Single-residue replacements in a nanobody against a Nocardia restriction endonuclease

The surface covered by the nanobody on this Nocardia restriction endonuclease comprised the exposed face of a helix, a neighbouring strand and a few residues bordering them. All structures and binding outcomes described here were predicted by computer, and none was measured.

Target sequence: MNTVPLSDATTQHIQLELLRRAGFNAFDGHRVAASLERHEDLWLAACMDRLGVTWRHDPERLPSGSLIKLRDLRGNHWNADTLFVLTDNRYQARTVARLAVEERWHPDDITVHTDEEAADALGMGHHTHGLVSLWWD

Starting nanobody sequence: EVKLVESGGGLVQPGGSLRLSCAASGFTVGDYYMGWYRQTPGKQRDLVADIFPKGITIYGDSVKGRFTISRDNTKNTVYLQMNSLKPEDTAVYYCARSDLNLDESDIYWGQGTQVTVSS

In silico complex, binder last:
Amino acid sequence: MNTVPLSDATTQHIQLELLRRAGFNAFDGHRVAASLERHEDLWLAACMDRLGVTWRHDPERLPSGSLIKLRDLRGNHWNADTLFVLTDNRYQARTVARLAVEERWHPDDITVHTDEEAADALGMGHHTHGLVSLWWD
Amino acid sequence: EVKLVESGGGLVQPGGSLRLSCAASGFTVGDYYMGWYRQTPGKQRDLVADIFPKGITIYGDSVKGRFTISRDNTKNTVYLQMNSLKPEDTAVYYCARSDLNLDESDIYWGQGTQVTVSS
């Protein structure tokens, strides 16, 4: 692996390192990160998170489930369950979904988002970027 | 010659169901990624459902839990069962064949079948 000091690493490289520390159950962060690195031409950005559920009408409520990431940092673990991958277009997003199966990432749920869903989630106007979400239980 | 023929579209009330069929010839559906896409005027084609050679399926978020893709290898046919239909499901639905590639130009498309959800 790279010997780049953390202060010199790109944000995307740091996200891949977090992904490697996310493993549990069927999720193998090393396998997924290596697969993404072998296919750099397929995707623009990738990050792994656990978003939890925040009820839309209670702004004082903590994000349920998301703070598990904080609880587990002291064990050097990124307790995330969802990988988001940004691509140039929806067909590349579909190809990422297929790659996840072919390279045995073993996701429990894969969603290839529509252009409208992707634009809304990304806070962008109409555009042609693709977005795929992969979730592990 | 690769040929894909969709059928089963039509007019249906909200909450209703339809089953789309894609009869394939010139290849075996089980050897390829088969999918359903839909298109509304002024928009690009969106993924509805994809079924892998190994039988694994994926869906667009807006149709999860309501739509099911399946295939019958003995009839060389792919299906889309559409339940709990909504007005926003109104579109032309296309059957598609592809392999694991990045080039949209290598996708074989059917002619499409209209689905209209209206009271």

Residues are numbered sequentially along each chain, not by an antibody scheme. Each round made one replacement in the parent, the best design up to that point, and was judged against it.

Round 1 made Leu100→Pro in the binder's CDR3. The starting design could not be placed reliably on the target, so none of its residues had assignable contacts. Predicted binding was reduced, and the variant was also unplaced. Proline lacks a backbone NH and may have restricted the loop unfavourably.

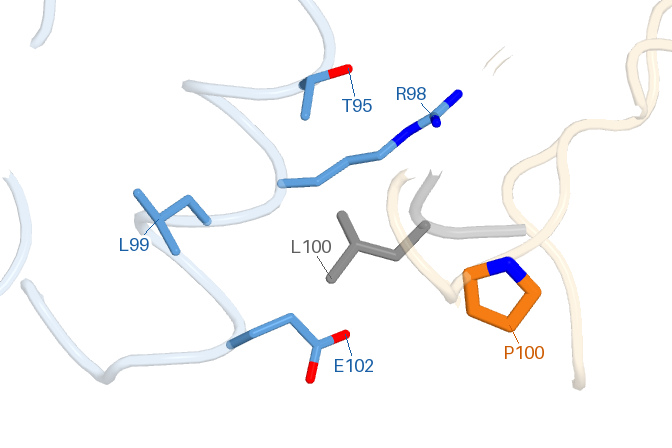
Binder Leu100→Pro is shown with target Thr95, Arg98, Leu99 and Glu102, with the old side chain gray, the new one orange and target residues blue. Only one of the repeated predictions is pictured each time, with dashes for its possible hydrogen bonds; the description keeps to bonds found in a majority of the models.

Round 2 introduced Tyr33→Arg in CDR1, exchanging an aromatic ring for a flexible cation. The variant was a poorer predicted binder. Its position remained uncertain, so no contact could explain the result.

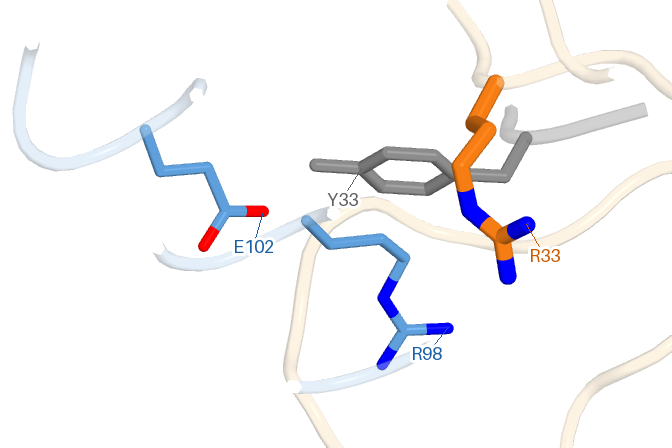
Binder Tyr33→Arg is shown with target Arg98 and Glu102.

In round 3, Leu102→His put a polar ring into CDR3. This design was predicted to bind more weakly, again with no dependable structure from which to infer a cause.

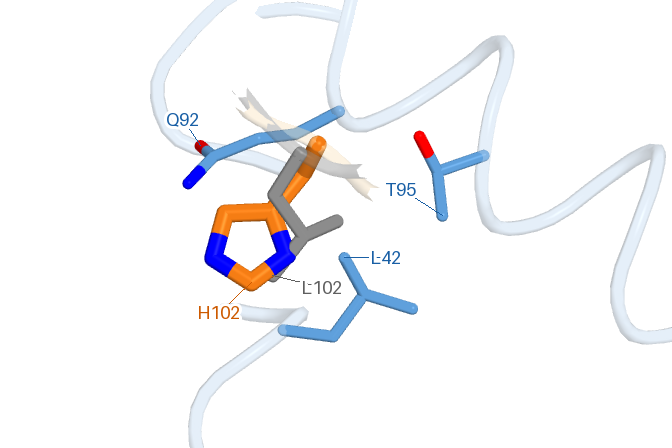
Binder Leu102→His is shown with target Leu42, Gln92 and Thr95.

Round 4 tested Phe52→Asn in CDR2. Predicted binding was reduced, and the placement stayed unresolved. The small amide may have offered too little nonpolar surface.

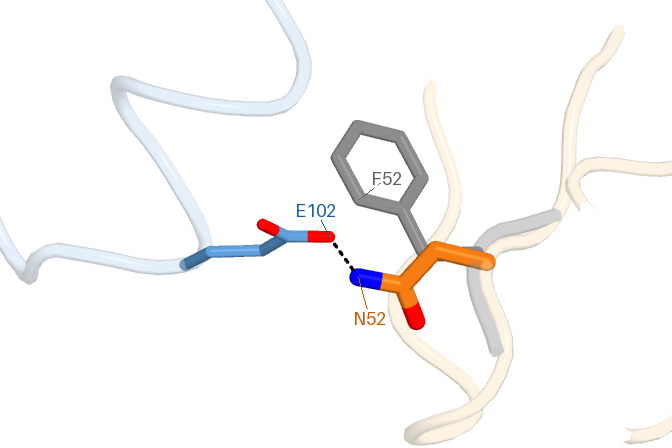
Binder Phe52→Asn is shown with target Glu102, the parent superposed on the variant's pose.

Round 5 replaced an acidic CDR3 side chain with a bulky aromatic one, Glu104→Trp. The result was a poorer predicted binder. Without a trustworthy pose, the effects of lost charge and added bulk could not be separated.

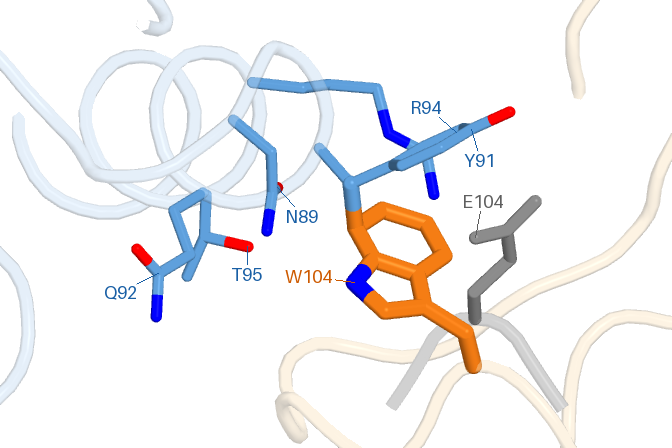
Binder Glu104→Trp is shown with target Asn89, Tyr91, Gln92, Arg94 and Thr95.

In round 6, Asp50→Leu exchanged a CDR2 carboxylate for a hydrocarbon of similar shape. It was predicted to weaken binding and gave no settled complex. The negative charge may have been useful, and the starting design remained the parent.

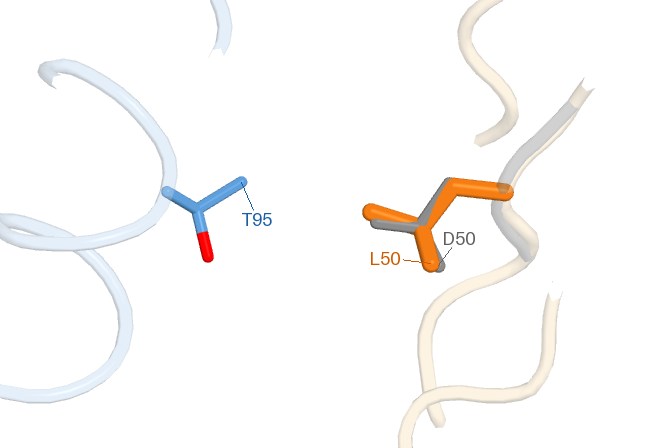
Binder Asp50→Leu is shown with target Thr95, the parent superposed on the variant's pose.

Round 7 made Ile56→Ser in CDR2, where the isoleucine's contacts were unknown. The modelled interface improved, and the variant became the parent. The nanobody could now be placed with confidence, although Ser56 only grazed target Val101. So slight a contact hardly explained the gain; removing the branched side chain may have let neighbouring residues settle against the helix.

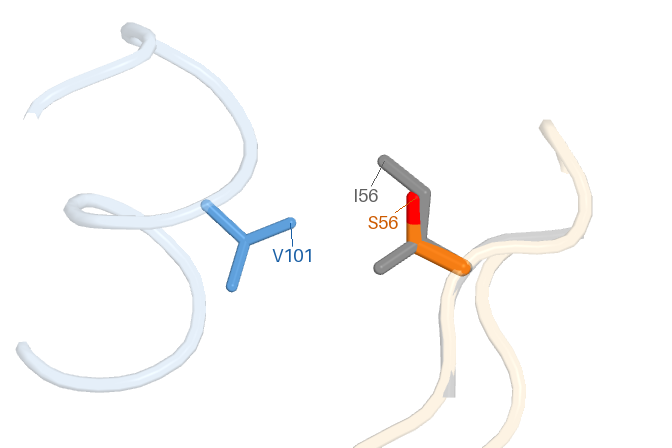
Binder Ile56→Ser is shown with target Val101, the parent superposed on the variant's pose.

Round 8 introduced Asn101→Tyr in CDR3, where the asparagine had made only marginal contact with target Thr95. The variant was predicted to bind much more tightly and was carried forward. Tyr101 lay against target His39, Leu42 and Thr95 and formed a hydrogen bond to His39. The larger side chain probably reached surface that asparagine could not, offering both a flat ring and a polar tip.

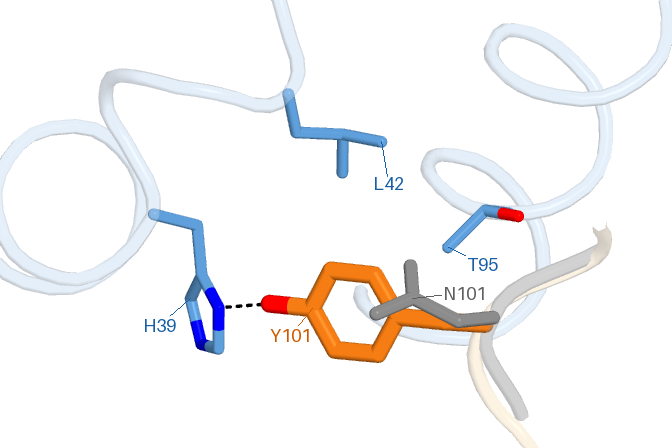
Binder Asn101→Tyr is shown with target His39, Leu42 and Thr95.

Round 9 tested Phe52→His. In the parent, this CDR2 ring rested on Arg98, Val101 and Glu102 of the target helix. Predicted binding was greatly reduced, and the binder no longer had a reliable position. The smaller, more polar histidine probably made a poor cover for the valine and the aliphatic stems of the two charged residues.

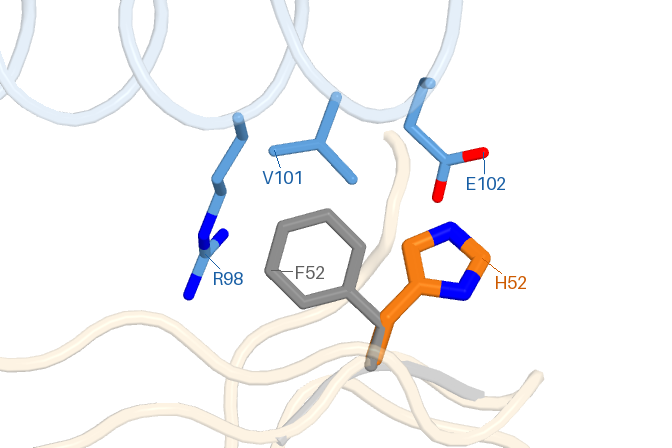
Binder Phe52→His is shown on the parent's pose with target Arg98, Val101 and Glu102.

Round 10 made Leu102→Ala in CDR3. The leucine had touched target Tyr91, Arg94 and Arg98, with a backbone hydrogen bond to Thr95. Predicted binding was improved, and the replacement was kept. The Ala102 backbone bonded to target Arg94, while that of binder Leu100 took over the bond to Thr95. Binder Tyr37 and Asp46 gained contacts with target Tyr91 and Thr114, respectively. Binder Gln44 lost its hydrogen bond to target Arg90, and binder Leu47 and Ile58 parted from target Arg94 and Ala97. A small side chain apparently let the nanobody reseat itself, which the bulkier histidine of round 3 may not have allowed.

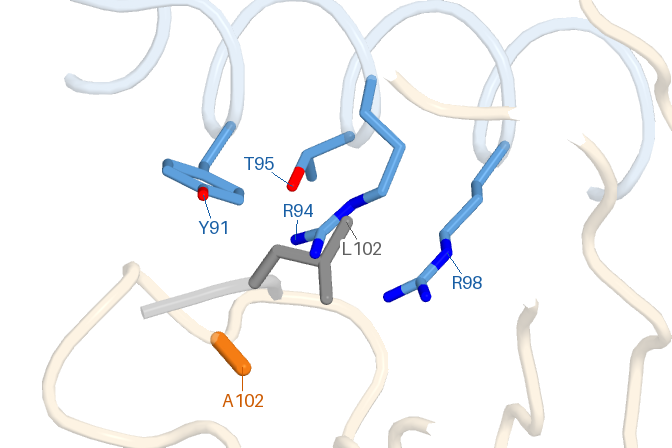
Binder Leu102→Ala is shown with target Tyr91, Arg94, Thr95 and Arg98.

In round 11, Asp50→Arg reversed the charge of a CDR2 residue that formed a salt bridge with target Arg98. The variant was a far poorer predicted binder and could not be placed with confidence. A long cation facing the target arginine probably turned attraction into repulsion.

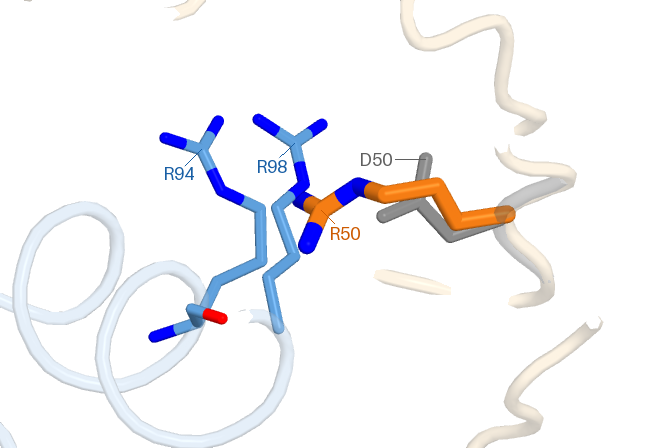
Binder Asp50→Arg is shown on the parent's pose with target Arg94 and Arg98.

Round 12 made Ser98→Ala in CDR3, where the serine was hydrogen-bonded to target Arg98. The modelled interface deteriorated sharply. Alanine only brushed the arginine, and binder Tyr101 lost contact with target His39. New hydrogen bonds from binder Tyr37 and Gln44 to target Arg94 and Arg90 did not compensate, suggesting that the serine hydroxyl helped to hold target Arg98 in place.

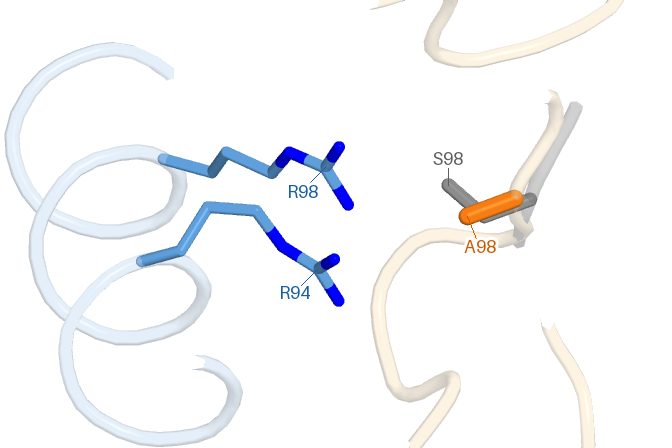
Binder Ser98→Ala is shown with target Arg94 and Arg98.

Round 13 tested Ile107→Leu at a CDR3 position lying against target Tyr91. Predicted binding was essentially unchanged, and the parent was retained. Leucine met the same ring, so either aliphatic shape appeared adequate. Binder Tyr37 gained a hydrogen bond to target Arg94, and binder Lys54 a salt bridge to target Glu102. Binder Tyr101 again left target His39, which suggested that this loss alone did not account for round 12.

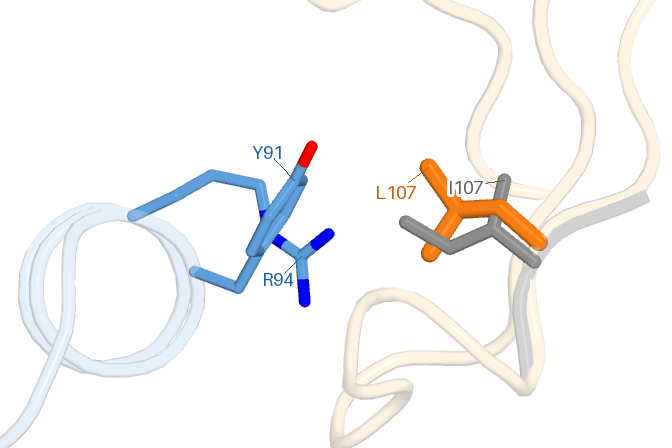
Binder Ile107→Leu is shown with target Tyr91 and Arg94.

Round 14 introduced Ser98→Arg, exchanging the binder hydroxyl that bonded to target Arg98 for a long basic side chain. It was predicted to weaken binding greatly, and no reliable complex emerged. Crowding and charge repulsion probably added to the loss of the hydrogen bond.

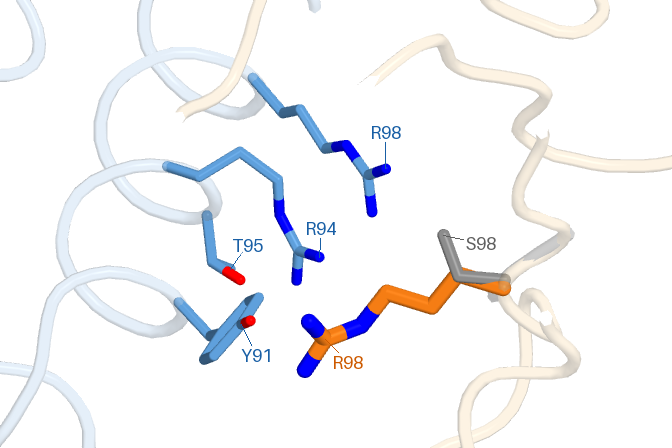
Binder Ser98→Arg is shown on the parent's pose with target Tyr91, Arg94, Thr95 and Arg98.

In round 15, Asp50→Gln put a neutral amide in place of the carboxylate paired with target Arg98. The variant was predicted to bind far more weakly, and its placement was uncertain. Together with the leucine and arginine variants, this pointed to a need for a short, negatively charged side chain, since polarity alone did not suffice.

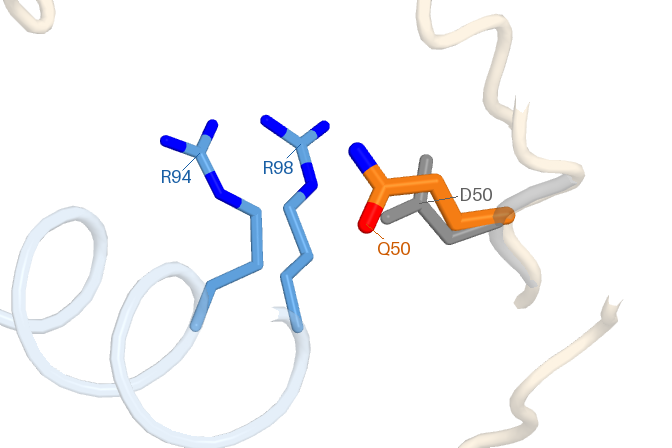
Binder Asp50→Gln is shown on the parent's pose with target Arg94 and Arg98.

Round 16 repeated Phe52→Asn, now in a parent whose phenyl ring covered target Arg98, Val101 and Glu102. The modelled interface deteriorated severely. Asn52 still touched Arg98 and formed a hydrogen bond to Glu102, but no longer reached Val101. Binder Ser98 and the backbones of Asp99 and Leu100 all lost their hydrogen bonds to target Arg98. Binder Asp46 and Asp50 gained salt bridges to target Arg90 and Arg94, and binder Leu47 met Arg94, without offsetting these losses. As with histidine, the likely cause was the loss of a broad nonpolar ring, which may also have positioned the arginine for CDR3.

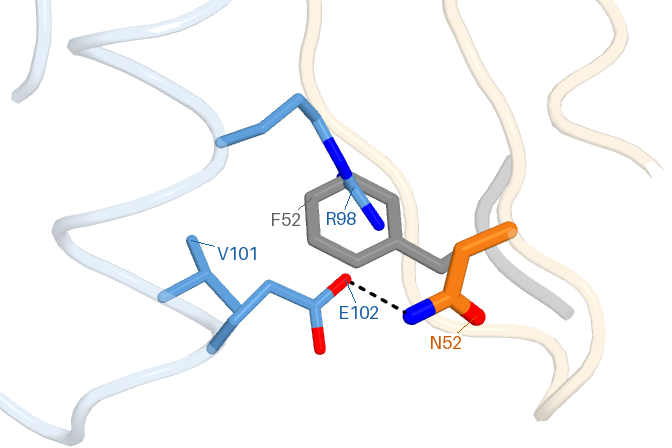
Binder Phe52→Asn is shown with target Arg98, Val101 and Glu102.

The best design overall was that of round 10, carrying Ile56→Ser, Asn101→Tyr and Leu102→Ala. It had a confidently modelled interface and was predicted to bind far more tightly than the start.

Final nanobody sequence: EVKLVESGGGLVQPGGSLRLSCAASGFTVGDYYMGWYRQTPGKQRDLVADIFPKGSTIYGDSVKGRFTISRDNTKNTVYLQMNSLKPEDTAVYYCARSDLYADESDIYWGQGTQVTVSS

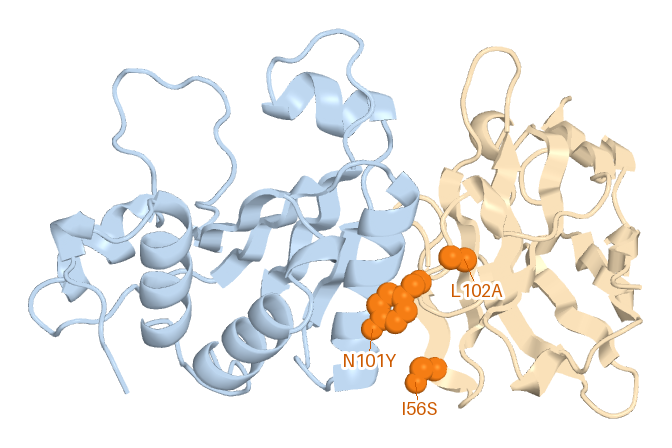
The final complex is shown with the target pale blue, the binder pale orange and the side chains that differ from the start as orange spheres.

Taken together, the predictions favoured a binder that surrounded target Arg98. This took a carboxylate at binder position 50, a small hydroxyl at 98, a nonpolar aromatic ring at 52 and backbone hydrogen bonds from 99 and 100. Binder Tyr33 also flanked the arginine and bonded to target Glu102. Tyrosine was favoured at binder position 101, where it finally lay against target His39, Thr95 and Leu99, and small side chains were preferred at 56 and 102. Target Tyr91 was met by binder Tyr37, Glu104, Trp109 and an aliphatic residue at 107. Framework Lys43 and Lys64 formed salt bridges with target Glu116 and Asp109, although their contribution was untested.

The predictions argued most strongly against neutralising or reversing the charge of binder Asp50, removing the Ser98 hydroxyl, or making Phe52 smaller and more polar. Arginine at 33, proline at 100, histidine at 102 and tryptophan at 104 were also disfavoured, though each was tried only in the starting design.